Biochemist: The target is the replicative DNA helicase from Gammaproteobacteria: MKAPLYTDILAICQEIANASNTDNDELRLASCKKLQVLCATNQDSPKDHPLQWEALADFTEDGEQAMDIYEVALATAEKLALPVFTASAYLAMALRQVEFEEKEQALIFANKANDVAQSIESEELKTEITELLSQLTQE

The starting minibinder is: QSSSEDSFEAALAQRLSIFRARLKAYLEYFADDDDEEEAEIFYRAYLQAFEAELKRRFKKRVERREKQ

Here is the predicted structure of the unmutated complex.
Amino acid sequence: MKAPLYTDILAICQEIANASNTDNDELRLASCKKLQVLCATNQDSPKDHPLQWEALADFTEDGEQAMDIYEVALATAEKLALPVFTASAYLAMALRQVEFEEKEQALIFANKANDVAQSIESEELKTEITELLSQLTQE
Amino acid sequence: QSSSEDSFEAALAQRLSIFRARLKAYLEYFADDDDEEEAEIFYRAYLQAFEAELKRRFKKRVERREKQ
């Protein structure tokens, strides 16, 4: 199923980009809040979808909060059987762990992304997962 | 260039490369519909917003390190 809220997400992304281009932190934060409200309002509804949760997590600066939101995206993607979003969420979580300098945790999430990647057709996403795994296993 | 600027540029490039791959995978999810042009518009908006956000976050990290 398509992401039912993608038009709303698009509008919010355009606001965030405009706010960032004009260095307007207040507008940026307000736009991120709109995304949070959109996700919360539609949670567990017919319009629920991993896309909006992944977007919210992507734009959440606090890494621990972002990880919690990616977990919601994972649950939603599994419920809807959307492995592209499962692999995407795990890869994003791995990168957040890299930001934390937690290489062991980053490797765990990258391996989870790789396991799911066997079920997806995106060659570019598979390639990035493999390259991240290679980087994380270098000493 | 300084080693901190090289590290910043490499980290940004890697995260953007991965992010583009994630978004391209979303486009493939949409490609079975009549909305390919709309999906492309969505891709560009999300990419622009996230690239700006990453640059903001990395700039803040560099500024904090320079103050120490």
């Amino acid at each position: 199923m398509k992401a039912p809220l993608y038009t709303d997400i698009l509008a919010i992304c355009q606001e965030i980009a405009n706010a960032s281009n004009t260095d307007n932190d207040e507008l940026r934060l307000a736009s991120c809040k709109k995304l949070q409200v959109l996700c919360a309002t539609n949670q567990d509804s017919p319009k629920d979808h991993p896309l909006q949760w992944e977007a919210l997590a992507d734009f959440t600066e606090d890494g621990e909060q972002a990880m919690d939101i990616y977990e919601v995206a994972l649950a939603t993607a599994e419920k809807l059987a959307l492995p592209v979003f499962t692999a995407s969420a795990y890869l994003a979580m791995a990168l957040r762990q890299v930001e934390f300098e937690e290489k062991e945790q980053a490797l765990i999430f990258a391996n989870k992304a790789n396991d799911v990647a066997q079920s997806i057709e995106s060659e570019e996403l598979k390639t990035e997962i493999t390259e991240l795994l290679s980087q994380l296993t270098q000493e | 260039q300084s080693s901190s600027e090289d590290s910043f540029e490499a980290a940004l490039a890697q995260r953007l490369s991965i992010f583009r791959a994630r978004l391209k995978a979303y486009l493939e999810y949409f490609a079975d519909d009549d909305d390919e042009e709309e999906a492309e518009i969505f891709y560009r908006a999300y990419l622009q917003a996230f690239e700006a956000e990453l640059k903001r976050r990395f700039k803040k990290r560099v500024e904090r390190r320079e103050k120490q």

Structural biologist: Every structure and effect here comes from comparing computed models, so none is a measurement.

Biochemist: Binder I18 rests on target L91, L95 and E128, K24 pairs with target E124, and Y29 lies against target M1, K2, H49, L82 and F85. Does I18V/K24R/Y29E do anything to binding at all?

Structural biologist: Not really, it's predicted to be neutral, so the start remains the working design. V18 keeps the same partners and R24 the salt bridge. E29 only grazes the target, suggesting that the tyrosine's extensive contacts are dispensable.

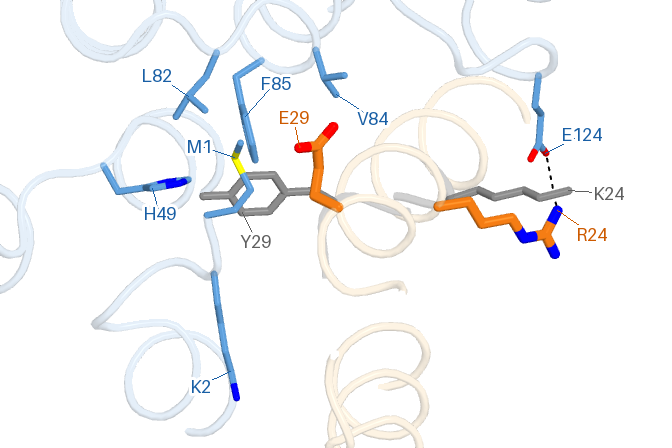
Y29E and K24R near target M1, H49, F85 and E124, with old side chains gray, new ones orange and target residues blue. Throughout, dashed lines are the polar contacts of just the one model drawn; the text counts only contacts that most of the models share.

Biochemist: Binder A21 sits against target E124, L125 and E128, D33 pairs with target K2, and Q48 skims target A17. Tell me what A21L/D33N/Q48R does to affinity.

Structural biologist: Lowers it, in the model. L21 retains only target E128, N33 loses the salt bridge, and R48 stays peripheral. Leucine may be too bulky here, though the lost charge could also matter.

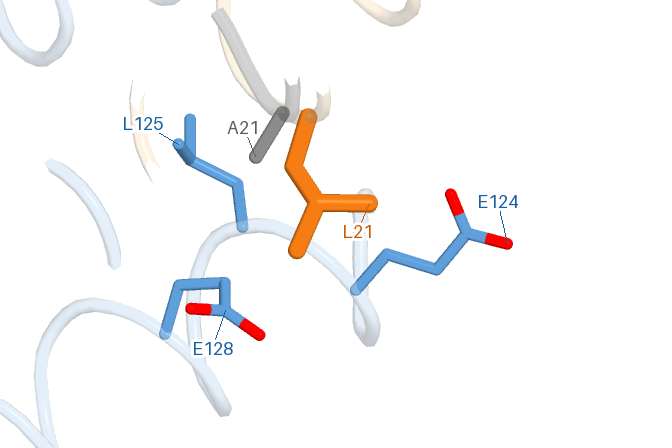
A21L beside target E124, L125 and E128.

Biochemist: Binder S17 hydrogen-bonds to target E128, Y26 to target E54 and S88, and A49 nestles among target C13, I16, A17 and F59. Does S17R/Y26W/A49V push affinity up or down?

Structural biologist: Down, by prediction. R17 gains a salt bridge to target E128, but W26 loses the bond to target E54, and V49 loses target I16. The missing hydroxyl or crowding by valine could be responsible.

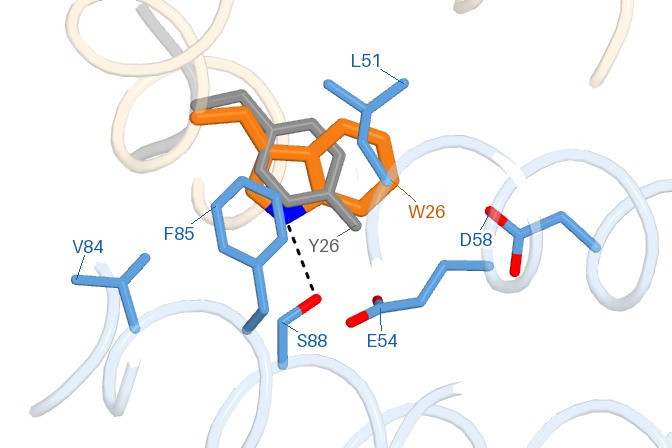
Y26W among target L51, E54, F85 and S88.

Biochemist: Binder R15 forms a salt bridge with target E99. Does R15Q/I18V/K24R, revisiting the contacts around target L91 and E124, affect binding at all?

Structural biologist: Not really, the prediction is neutral. Q15 hydrogen-bonds to target E99 and leans on L95, while V18 and R24 keep their partners. Position 15 apparently needs no charge.

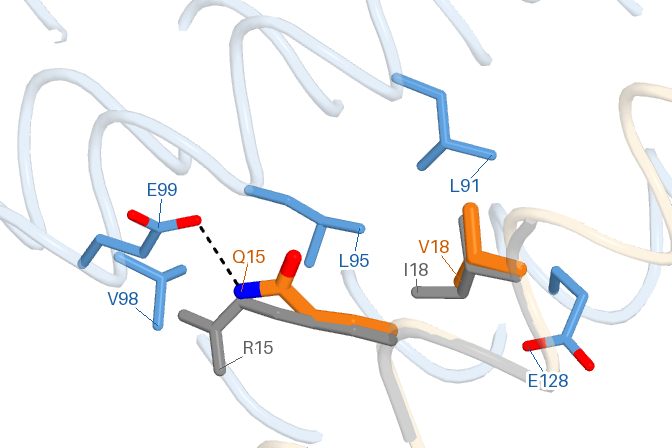
I18V and R15Q with target L91, L95, E99 and E128.

Biochemist: Binder E28 touches target S122, while A52 and R61 brush target S20 and E99, respectively. What does E28D/A52Y/R61G do to affinity?

Structural biologist: Leaves it about unchanged, as modelled. Y52 meets target S20 and hydrogen-bonds to N21, while D28 and G61 make no lasting contact. Gains and losses may cancel, or these positions may matter little.

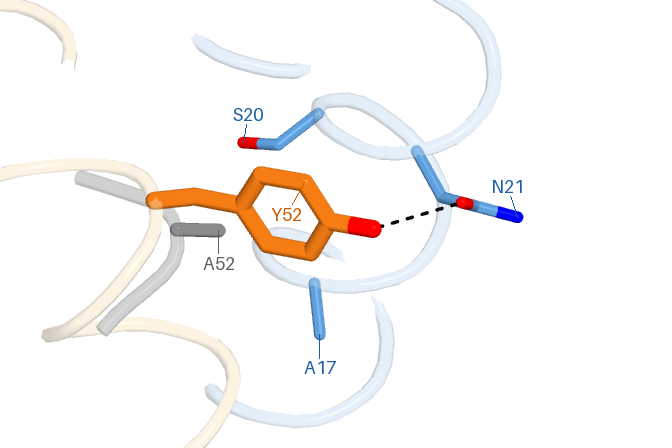
A52Y near target A17, S20 and N21.

Biochemist: Binder R15 pairs with target E99, E53 with target R28, and A45 lies loosely by target L10, C13 and Q14. I'd welcome your opinion on which way R15M/A45P/E53D pushes affinity.

Structural biologist: Down, the model says. M15 touches target E99 without a salt bridge, P45 meets target L10, and D53 keeps its partners. Proline inside the second helix is a plausible culprit, since it interrupts backbone hydrogen bonding.

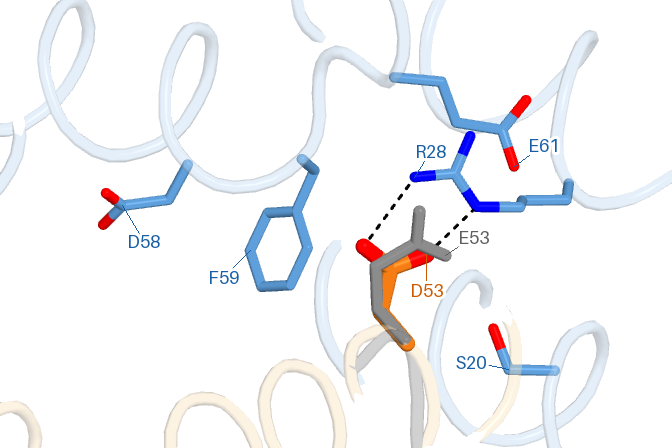
E53D with target R28, F59 and E61.

Biochemist: Binder I18 covers target L91 and L95, I41 touches target L10, and A49 faces target C13 and I16. Does I18K/I41V/A49V do anything to binding?

Structural biologist: Yes, it greatly weakens predicted binding. K18 pairs with target E128 but puts a charge among leucines, where shedding water is probably costly. V41 loses its contact and V49 trades target I16 for Q14, so the blame may be shared.

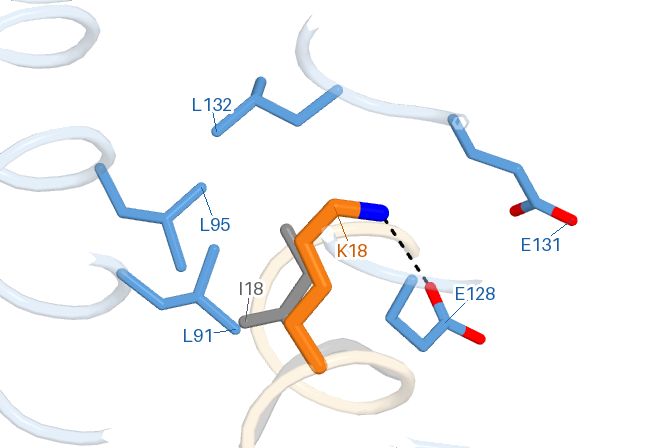
I18K among target L91, L95, E128 and L132.

Biochemist: Binder E38 hydrogen-bonds to target Y6, F50 lies on target D58 and F59, and R57 bonds to the backbone of target D58 and T60. Tell me what E38V/F50W/R57Y does to affinity.

Structural biologist: Lowers the computed affinity. W50 keeps the same neighbors, but V38 hardly reaches target Y6 and Y57 has no steady partner. The lost hydrogen bonds are a likely cost.

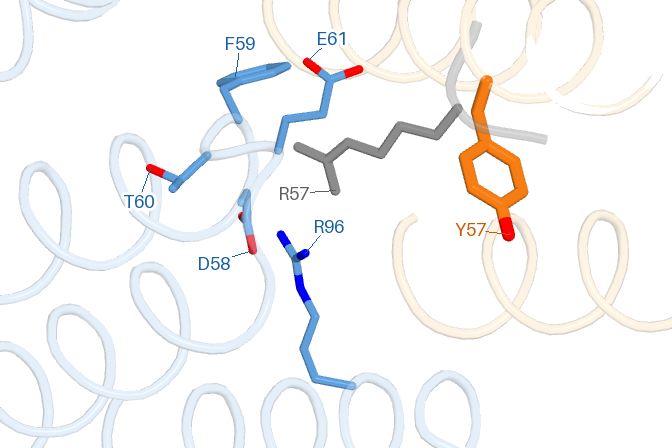
R57Y near target D58, T60, E61 and R96.

Biochemist: Binder R22 forms salt bridges with target E54 and D58, and F42 fits against target I9, L10 and L51. Does R22Y/F42L move affinity up or down?

Structural biologist: Down, in the prediction. Y22 contacts target L51, F85 and S88 but cannot replace the salt bridges, and L42 misses target L51. Binder Y26 also loses its hydrogen bonds, suggesting a disturbed polar network.

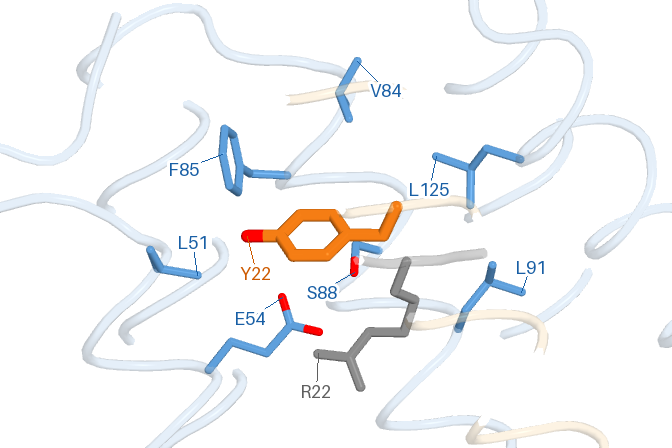
R22Y among target L51, E54, F85 and S88.

Biochemist: Binder A25 grazes target V84, S122 and L125, and F42 occupies that hydrophobic patch around target L10. Does A25S/F42K change binding at all?

Structural biologist: Yes, it's expected to weaken it. S25 settles against target L125, while K42 meets target Y6 and L10 but loses I9 and L51. Lysine probably covers this greasy surface less well than an aromatic ring.

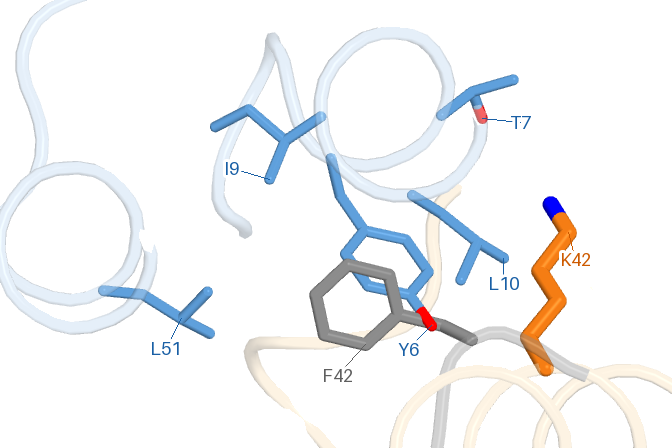
F42K with target Y6, I9, L10 and L51.

Biochemist: Binder F30 touches target K2, and R56 pairs with target E61 while close to the target's positive R28. What does F30Y/R56N do to affinity?

Structural biologist: Lowers it, as computed. Y30 adds target H49 and F85, while binder Y29 loses its contact with that F85. N56 gives up the salt bridge, which may outweigh any relief from repulsion.

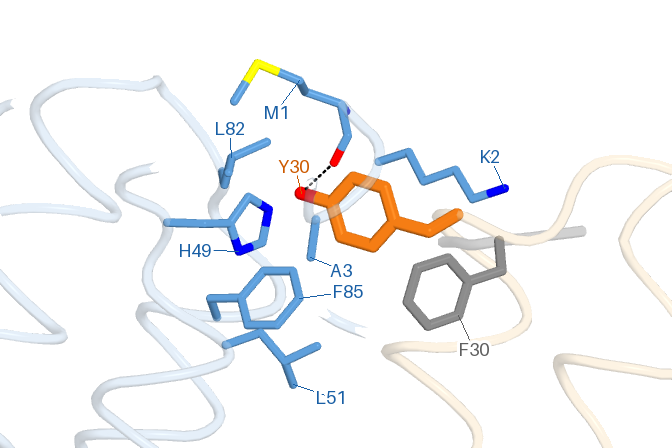
F30Y near target K2, H49 and F85.

Biochemist: With binder R22 on target E54 and D58, and F30 on target K2, would R22W/F30Y push affinity up or down?

Structural biologist: Down, according to the model. Both new rings touch target F85, and W22 bonds to target S88, but the salt bridges and binder Y26's hydrogen bonds vanish again. That suggests the acidic patch favors arginine, although neither replacement comes alone.

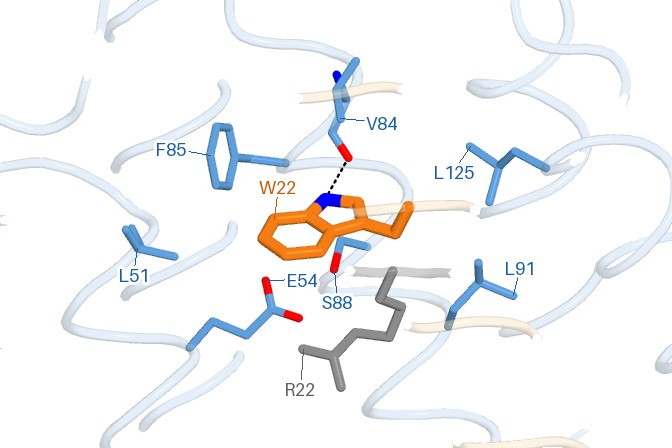
R22W beside target E54, F85 and S88.

Biochemist: Binder Y29 hydrogen-bonds to target H49 and the M1 backbone, while R61 just reaches target E99. Does Y29E/R61N do anything to binding?

Structural biologist: Yes, it strengthens predicted binding, and this mutant becomes the working design. E29 makes a backbone-to-backbone hydrogen bond with target M1 and touches V84 and F85, while N61 has no stable contact. Binder F30 gains target M1, Y6 and H49, so local repacking may help. Y29E also appears in an earlier neutral mutant, so it cannot take sole credit.

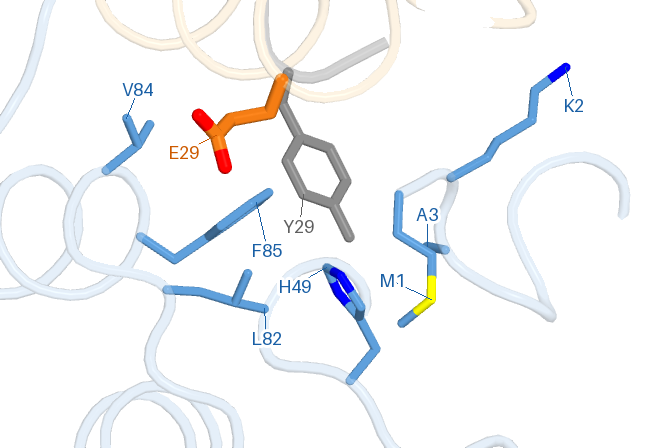
Y29E with target M1, H49, V84 and F85.

Biochemist: Binder R15 now touches target L95 and pairs with E99, while E53 rests on target F59. Tell me what R15Q/E53A does to affinity.

Structural biologist: Raises it, in the model, and both substitutions carry forward. Q15 keeps target L95 and hydrogen-bonds to E99, while A53 only skims target F59. Binder R56 gains a salt bridge to target E61, so removing a nearby acid may help, particularly as the earlier mutant containing R15Q is neutral.

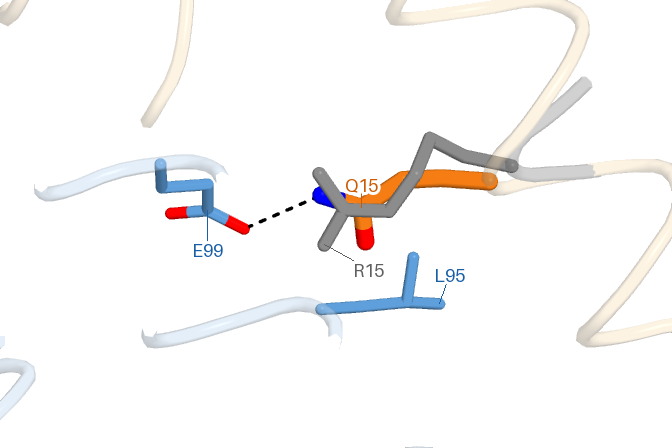
R15Q beside target L95 and E99.

Biochemist: Binder I18 still lies on target L91, L95 and E128, and F42 now on target Y6, L10 and L51. Which way does I18V/F42L push affinity?

Structural biologist: Down, by prediction. V18 keeps its partners, but L42 loses target L51. Since I18V appears in neutral mutants, I suspect the missing ring.

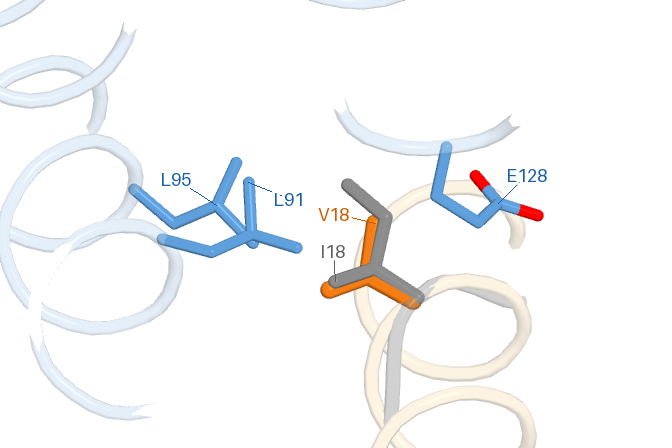
I18V against target L91, L95 and E128.

Biochemist: Binder S17 hydrogen-bonds to target E128, D34 in the loop has no regular partner, and Q48 brushes target A17. Does S17R/D34S/Q48E affect binding at all?

Structural biologist: Yes, it's predicted to strengthen it, and all three join the working design. R17 forms a salt bridge with target E128, S34 meets target K2, and E48 stays marginal. The new charge pair plausibly helps; if so, Y26W/A49V masks that benefit in the earlier mutant.

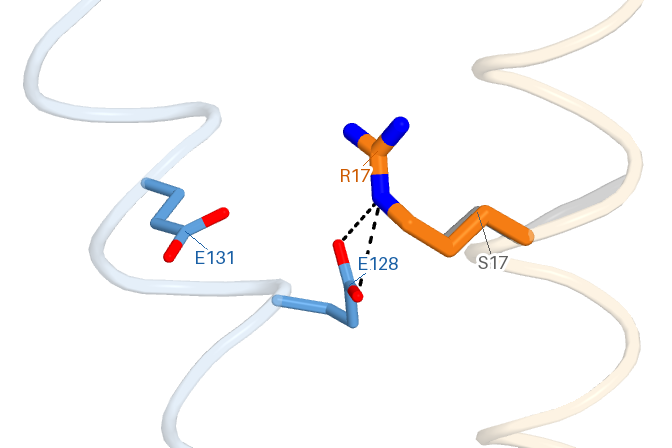
S17R near target E128 and E131.

Biochemist: Binder E28 now only grazes target S122, and E48 target A17 and N21. What does E28Q/E48Y do to affinity?

Structural biologist: Leaves it essentially unchanged in the model, so neither is kept. Q28 remains peripheral, while Y48 lies against target A17 and hydrogen-bonds to N21. As with A52Y, extra contact at this edge seems to buy little.

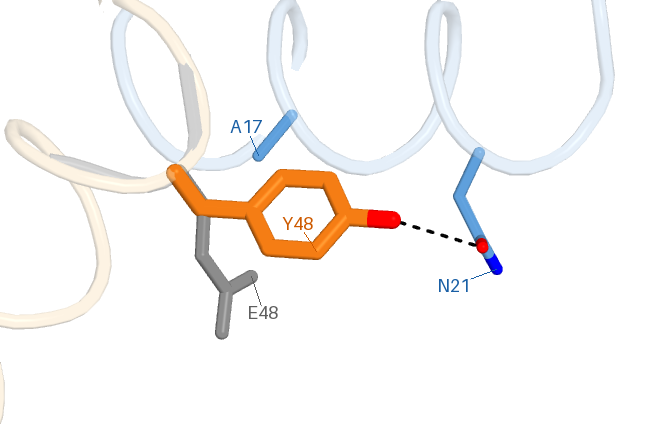
E48Y beside target A17 and N21.

Biochemist: Binder Q15 engages target L95 and E99, and E29 target M1, V84 and F85. I'd welcome your opinion on whether Q15K/E29W pushes affinity up or down.

Structural biologist: Down, as predicted. K15 touches target E99 but loses the hydrogen bond and target L95. W29 spreads over target M1, K2, L82 and F85 without the backbone bond, and binder S34 loses target K2. Added bulk apparently fails to repay those losses.

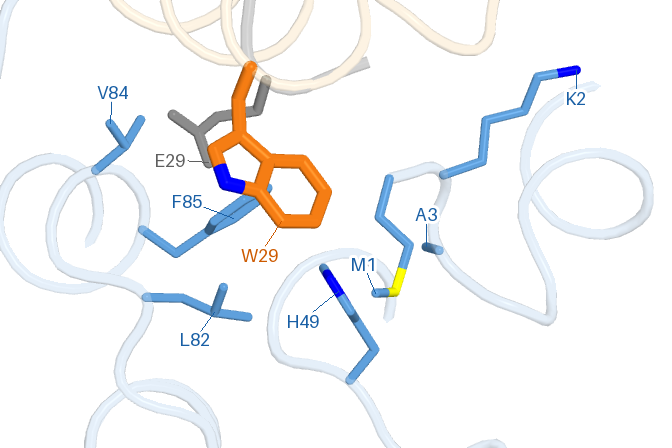
E29W among target M1, K2, L82 and F85.

Biochemist: Which design comes out best overall?

Structural biologist: The one carrying R15Q/S17R/Y29E/D34S/Q48E/E53A/R61N, with a confidently modelled interface and far better predicted binding than the start: QSSSEDSFEAALAQQLRIFRARLKAYLEEFADDSDEEEAEIFYRAYLEAFEAALKRRFKKNVERREKQ

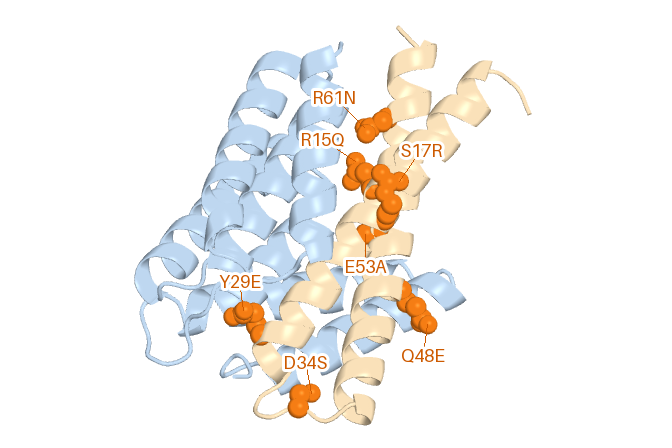
The final complex, with the target pale blue, the binder pale orange and side chains that differ from the start as orange spheres.

Biochemist: So what does this target want from a binder?

Structural biologist: The predictions favor two helices combining hydrophobic packing with well-placed polar groups, though the grouped substitutions make each residue's role an inference. On the first helix, they favor isoleucine or valine at 18 against target L91 and L95, a small residue at 21, arginine at 22 for target E54 and D58, and tyrosine at 26 for target E54 and S88. Around these, glutamine at 15 suits target E99, arginine at 17 suits target E128, and position 29 needs no ring.

On the second helix, they favor phenylalanine at 42 reaching target L51, alanine at 49 and 53, and arginine at 56 and 57. Binder Y46 bonds to target D58 and the A55 backbone, but is never varied. The predictions argue against charge at 18 or 42, aromatic replacements at 22, extra bulk at 21, 26 or 49, and proline within the helix.